# Designing a minibinder against a DinB-like protein

The surface this binder covers combines a helical stretch of aromatic, aliphatic and positively charged side chains with neighbouring, largely hydrophobic loops. It belongs to a DinB-like domain-containing protein from unclassified Armatimonadota. The structures and binding outcomes described here all come from computation, not measurement.

Target sequence: MTEAQLLQECRTECQQMVAEIEALLEGASPEQLQAAMGPKSWHSLQIVDHFVRAHGPYLEACRPVAAQAPAGDGQEVKLKFFTRMVVRQMRKGTVPALPNLVPPPTPAENIVQTWRDLERNTDEVWASLQGKSLSHQEFRNPELRIVRMHLADWVEIRRRHLAYHLPQFRARLKC

Starting binder sequence: MTAAERIAAILGQMNEDERDEAAISLGLGIDYDPEDDDFLEDEQEVVRSSPAKIAEIRAIIEAAQ

The binder has 65 residues and carries every mutation; residues with higher numbers are the target's. Its second helix lies against the target's Phe81, Phe82, Met85, Leu144 and Ile146, while the following loop and third helix reach Arg84, Arg88 and Lys92. Each variant is built from and compared with the reference, the best design so far, which is initially the starting binder.

## Methionine in place of Ile30, glutamate in place of Tyr32

This variant is predicted to lose much of its affinity for the target. In the reference's loop, Ile30 rests on Gln89 and Val95, and Tyr32 on Met85. The variant cannot be placed reliably, perhaps because a charged glutamate makes a poor partner for methionine.

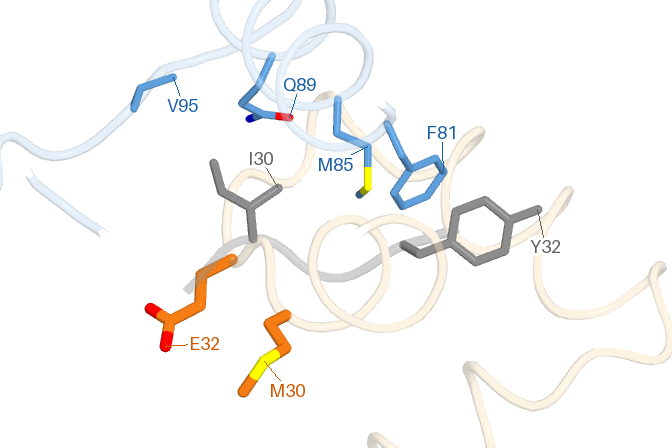
Met30 and Glu32 overlaid on the reference pose near Met85, Gln89 and Val95, with old side chains gray, new ones orange and target residues blue. Only one of the repeated predictions is pictured each time, with dashes for its possible hydrogen bonds; some don't hold up in repeat predictions, and the text doesn't count them.

## Lysine in place of Arg19, glutamate in place of Ala23

The resulting complex is likely far looser than the reference's. In the second helix, Arg19 lies against Ile146, and Ala23 grazes Leu144, Ile146 and Val147. No dependable pose emerges; burying a carboxylate among those hydrophobic residues would plausibly be costly.

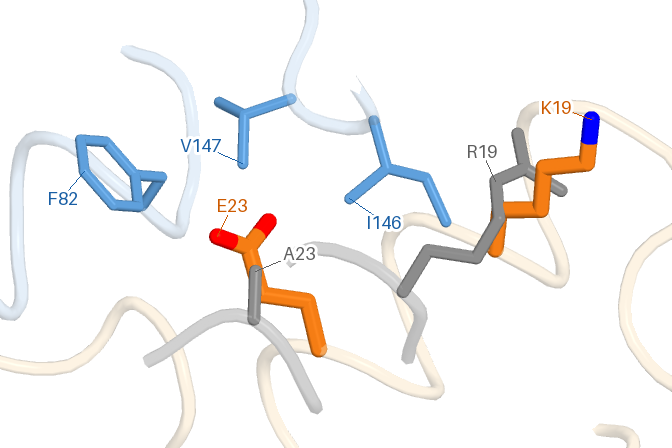
Glu23 and Lys19 overlaid on the reference pose near Phe82, Ile146 and Val147.

## Arginine in place of Asp17, glutamine in place of Asp36

Predicted affinity is similar to that of the reference. Arg17, in the second helix, touches Phe81 as aspartate did. The loop loses its salt bridges from Asp36 to Arg88 and from Asp38 to Lys92, while Ala23 settles against Phe82 and Leu144. These changes may offset one another.

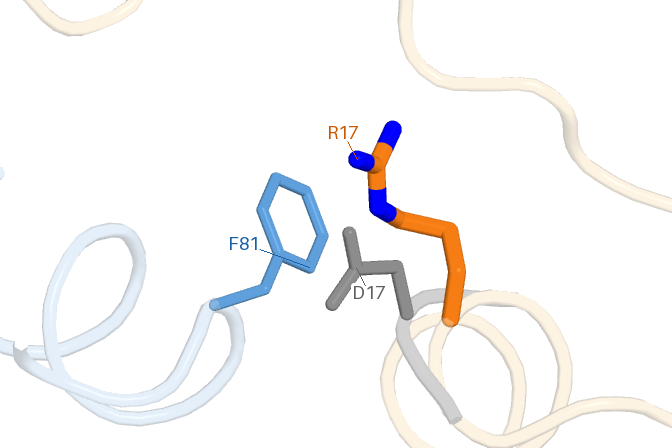
Arg17 beside Phe81.

## Arginine in place of Glu16, asparagine in place of Glu21, lysine in place of Glu43

If we introduce these mutations, we can expect much looser binding. Glu16 and Glu21 of the second helix meet Lys80 and Phe81 respectively, while Glu43 in the third has no lasting contact. The variant's placement is uncertain, but Arg16 would replace a salt bridge to Lys80 with repulsion.

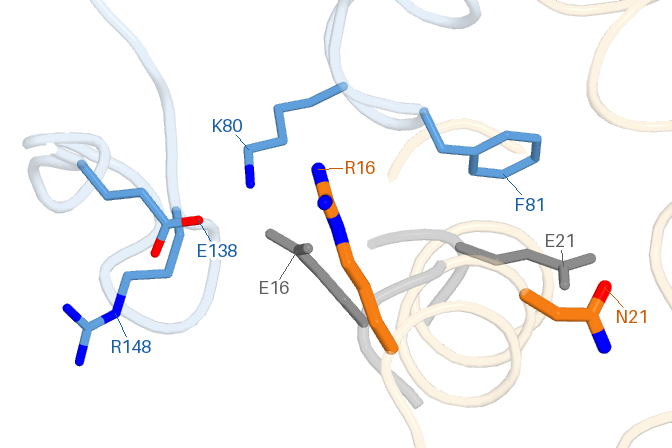
Arg16 and Asn21 overlaid on the reference pose near Lys80, Phe81 and Glu138.

## Isoleucine in place of Arg19, tyrosine in place of Asp20

Modelled binding is severely impaired, and no reliable pose is found. Arg19 normally contacts Ile146, while Asp20 nestles against Phe81 and Phe82 and accepts a hydrogen bond from the Phe82 backbone. Tyrosine may be too large for that space.

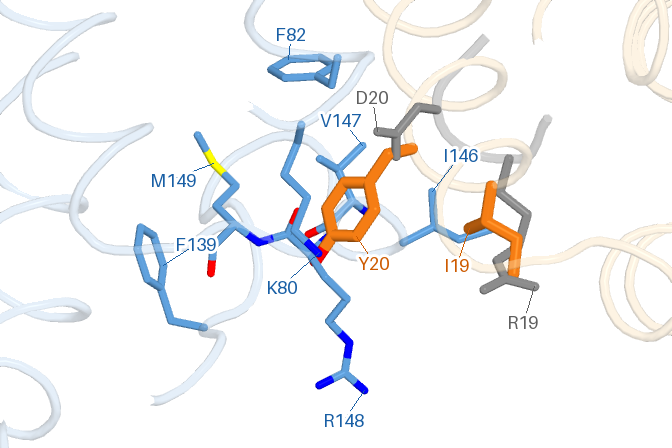
Tyr20 and Ile19 overlaid on the reference pose near Phe82, Ile146 and Val147.

## Valine in place of Leu11, isoleucine in place of Glu16, tyrosine in place of Ile24

With these mutations, predicted affinity falls sharply and the pose becomes uncertain. Valine shortens the first helix's reach toward Ile146, isoleucine cannot form a salt bridge with Lys80, and tyrosine may crowd Phe82 and Met85, where Ile24 sits. Any of these could contribute.

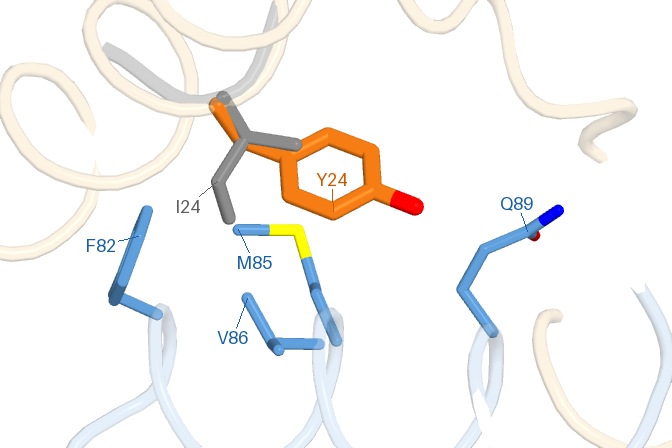
Tyr24 near Phe82, Met85 and Val86.

## Glutamine in place of Glu21, leucine in place of Ile24, histidine in place of Tyr32

This variant is expected to gain substantial affinity. Leu24 keeps isoleucine's contacts with Phe82 and Met85 and adds Phe81, suggesting a better-fitting shape. Gln21 stays against Phe81 without bringing a charge to the ring, while His32 lacks tyrosine's steady contact with Met85. Their separate effects are unknown, and all three pass into the new reference.

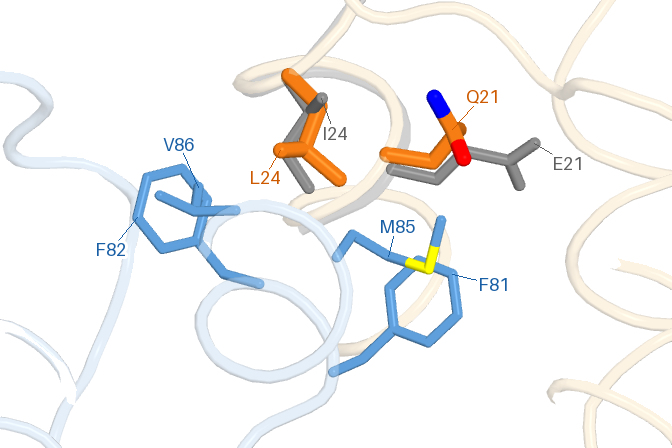
Leu24 and Gln21 with Phe81, Phe82, Met85 and Val86.

## Tyrosine in place of Asp17, tryptophan in place of Leu28, isoleucine in place of Val47

The complex is likely looser than with the reference. Leu28, in the second helix, sits among Phe82, Leu98 and Leu144. Tryptophan keeps these neighbours, adds Val86 and Val95, and hydrogen-bonds to the Pro96 backbone. Tyr17 still touches Phe81, but Gln21 and position 47 in the third helix lose that contact. Gains at one site evidently need not improve the whole interface.

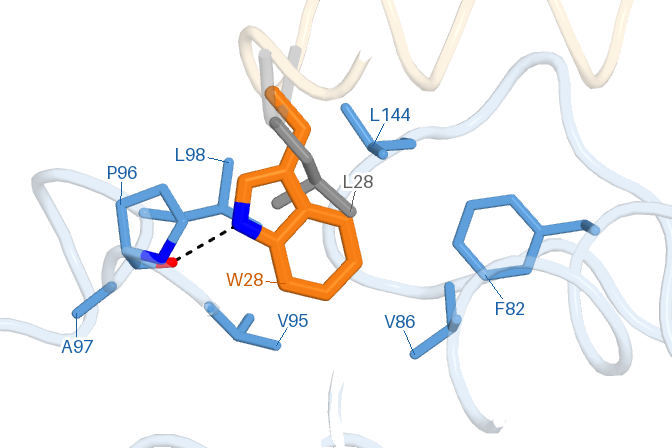
Trp28 among Phe82, Val86, Val95, Pro96, Leu98 and Leu144.

## Methionine in place of Gln21, proline in place of Glu41

Computed affinity is higher than the reference's. Met21 retains the contact with Phe81, and its flexible, nonpolar chain plausibly suits the ring better than an amide. Position 41 makes no steady contact before or after, but proline might organize the start of the third helix. Asp38 also gains a salt bridge to Arg88. Both mutations are carried forward.

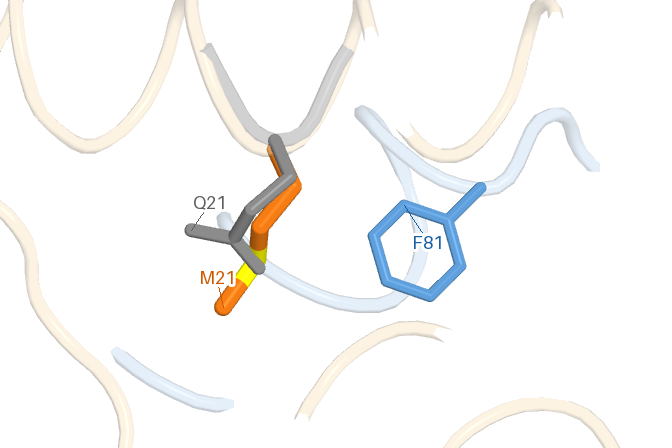
Met21 beside Phe81.

## Asparagine in place of Asp17, isoleucine in place of Ala23, aspartate in place of Glu43

If we make these changes, the model shows looser binding. In the current reference, Glu43 lies against Phe81 and Met85 and pairs with Arg84. Asp43 does likewise, and Asn17 still meets Phe81. Ile23 presses more fully on Leu144, Ile146 and Val147, yet Leu11 and Arg19 leave Ile146, and Asp20 loses its hydrogen bond. The larger side chain may wedge the surfaces apart.

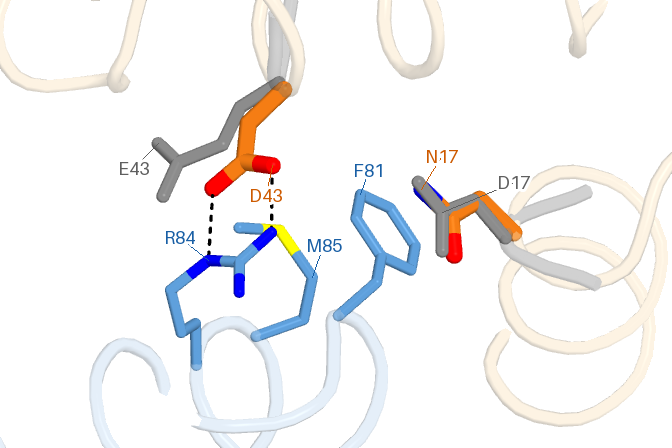
Asp43 and Asn17 with Phe81, Arg84 and Met85.

## Leucine in place of Asp20, leucine in place of Met21

Binding is predicted to be strongly impaired. Leu21 adds Met85 to its contact with Phe81, but Leu20 loses both the packing and the hydrogen bond with Phe82. The Leu11 contact with Ile146 and the Glu16 salt bridge to Lys80 also vanish, suggesting that this end of the interface shifts.

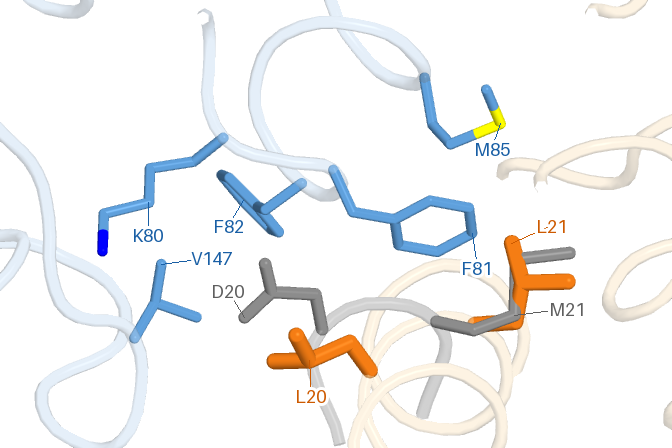
Leu20 and Leu21 near Lys80, Phe81, Phe82 and Met85.

## Glutamate in place of Leu28, glutamine in place of Asp36, arginine in place of Glu43

With this combination, affinity will probably drop steeply, and the model offers no trustworthy pose. Glu28 would put a charge in leucine's hydrophobic pocket, Gln36 would forfeit salt bridges to Arg88 and Lys92, and Arg43 would face the like charge of Arg84.

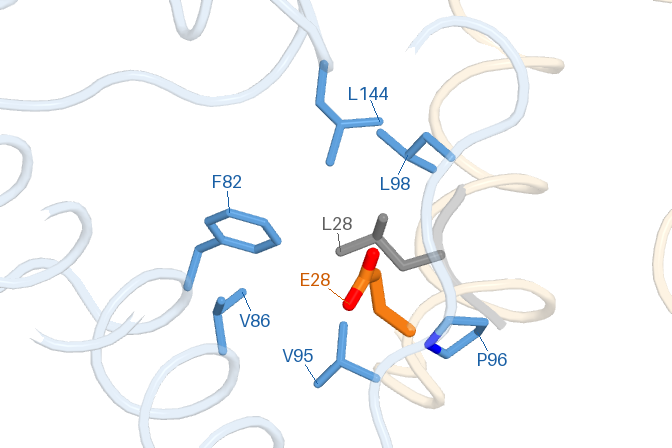
Glu28 near Phe82, Leu98 and Leu144.

## Isoleucine in place of Asp17, tryptophan in place of Met21, isoleucine in place of Glu43

This variant is predicted to lose a great deal of affinity and has no well-defined placement. All three original residues touch Phe81, so bulky or branched replacements may crowd the ring. Isoleucine also cannot reproduce the salt bridge from Glu43 to Arg84.

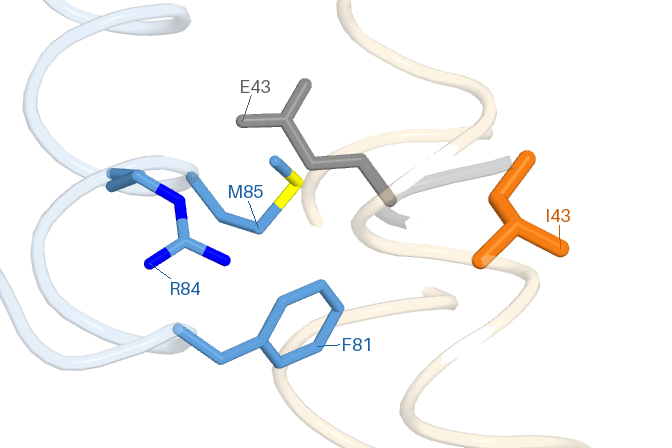
Ile43 near Phe81, Arg84 and Met85.

## Phenylalanine in place of Asp17, isoleucine in place of Ala23

The complex is likely much looser than the reference's. Phe17 keeps the contact with Phe81, and Ile23 again lies against Leu144, Ile146 and Val147. Once more Leu11 leaves Ile146 and Asp20 loses its hydrogen bond, while Leu24 parts from Val86. The recurrence points toward crowding at position 23, although both isoleucine variants also alter position 17.

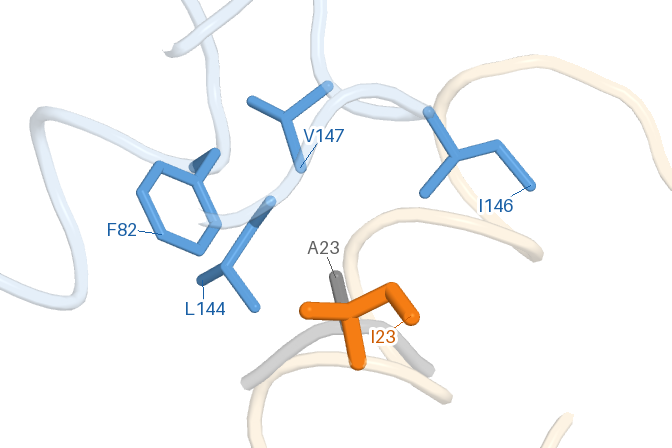
Ile23 with Phe82, Leu144, Ile146 and Val147.

## Lysine in place of Glu16, glutamine in place of His32, leucine in place of Glu43

Predicted affinity is far lower, with no convincing pose. The mutations remove the acidic partners of Lys80 and Arg84 and replace His32, which by now rests on Met85. Lys16 might attract nearby Glu138, but any such benefit appears insufficient.

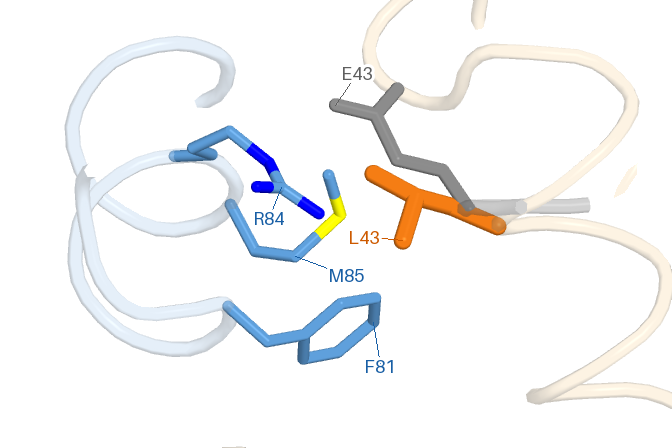
Leu43 overlaid on the reference pose near Phe81, Arg84 and Met85.

## Serine in place of Leu11, lysine in place of Asp36, lysine in place of Glu43

If we introduce these mutations, we should expect much weaker binding. Ser11 only brushes Ile146, and Lys36 cannot pair with Arg88 or Lys92. Lys43 keeps Phe81 but loses Met85 and the salt bridge to Arg84. A new bridge from Asp37 to Arg88 seemingly cannot offset the lost packing and reversed charges.

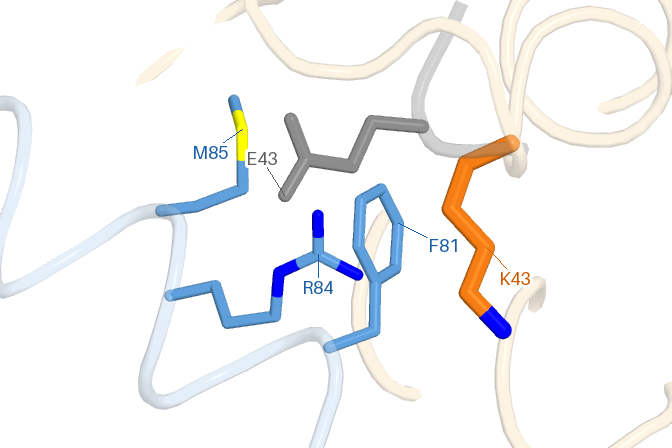
Lys43 near Phe81, Arg84 and Met85.

## Glutamine in place of Arg6, leucine in place of Phe39

Modelled binding is improved. Position 6, in the first helix, has no lasting contact in either form, though glutamine removes a positive charge from a binder that faces a basic surface. Leu39 preserves the loop's packing on Met85 and Arg88. Leu24 regains contact with Phe81, and Glu43 takes over Arg88 from Asp36 and Asp38, so the smaller leucine may let its neighbours settle. This variant becomes the reference.

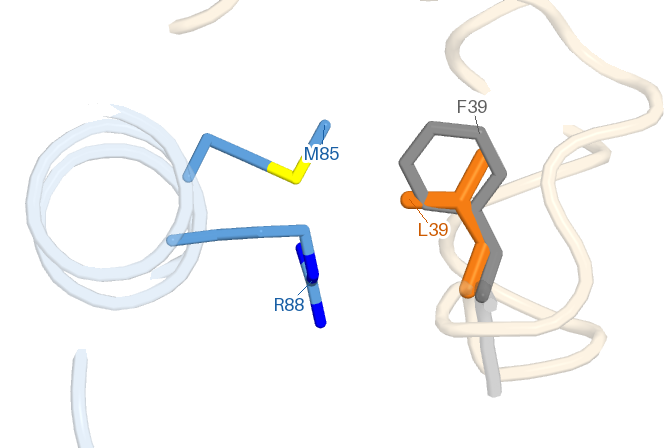
Leu39 against Met85 and Arg88.

## Serine in place of Asp38, arginine in place of Glu43

With these mutations, computed affinity decreases sharply. Ser38 loses aspartate's salt bridge to Lys92 and a backbone hydrogen bond to Arg88. Arg43 still touches Phe81, but gives up Met85 and the bridges to Arg84 and Arg88, and sits close to Arg84's positive charge. Electrostatic mismatch is a likely cause.

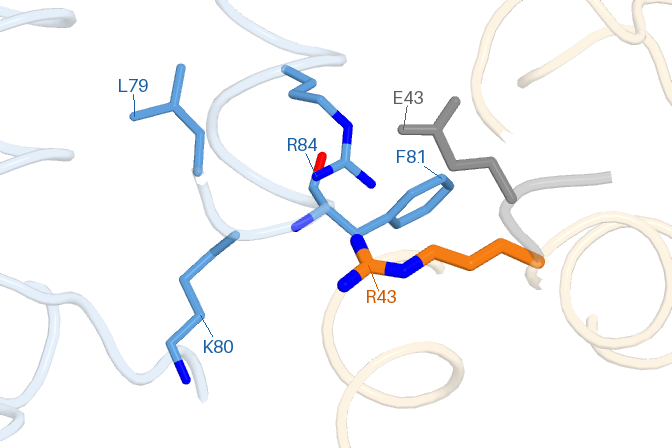
Arg43 near Phe81 and Arg84, with the reference binder overlaid on the variant's pose.

## Serine in place of Asp20, tyrosine in place of His32, phenylalanine in place of Leu39

This variant is expected to keep roughly the reference's affinity. Ser20 fits against Phe81 and Phe82 without the backbone hydrogen bond, so a compact, polar side chain may matter more than that bond. Tyr32 adds contact with Arg88 and a hydrogen bond to the Met85 backbone, possibly compensating. Phe39 keeps leucine's partners, while Arg88 returns from Glu43 to Asp36 and Asp38. The reference is unchanged.

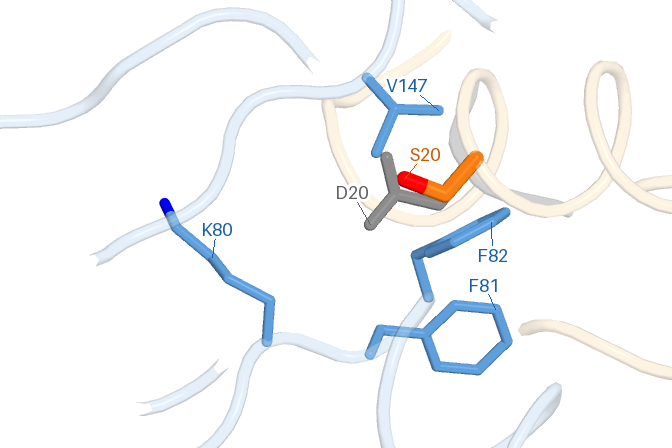
Ser20 near Phe81 and Phe82.

## The final design

The best design overall combines Gln6, Met21, Leu24, His32, Leu39 and Pro41. It has a confidently modelled interface and is predicted to bind far better than the starting binder.

Final binder sequence: MTAAEQIAAILGQMNEDERDMAALSLGLGIDHDPEDDDLLPDEQEVVRSSPAKIAEIRAIIEAAQ

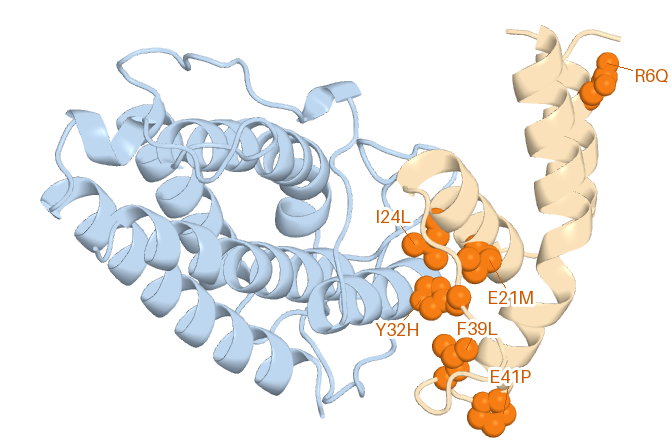
The final complex, with the target pale blue, the binder pale orange and side chains that differ from the start as orange spheres.

## What this target wants from a binder

Because mutations were always combined, these preferences are inferences. The predictions favor medium-sized hydrophobic side chains at the centre: Met21 on Phe81, Leu24 against Phe81, Phe82, Met85 and Val86, and Leu28 among Phe82, Leu98 and Leu144. Leu11 and Arg19 cover Ile146, while Ile30, His32 and Leu39 extend the packing along the target's helix and the loop beyond it. Position 20 appears to need a small polar residue, and position 23 fares best as alanine.

Around this centre, the predictions favor acidic residues: Glu16 for Lys80, Asp42 and Glu43 for Arg84, Glu43 also for Arg88, and Asp36 and Asp38 for Lys92. Every variant replacing Glu16 or Glu43 fares worse, whereas Asp36 seems more negotiable. The models argue against positive charges facing these basic residues, negative charges in the hydrophobic pockets, and extra bulk at positions 20, 23, 24 and 28, even where a larger side chain makes new contacts of its own.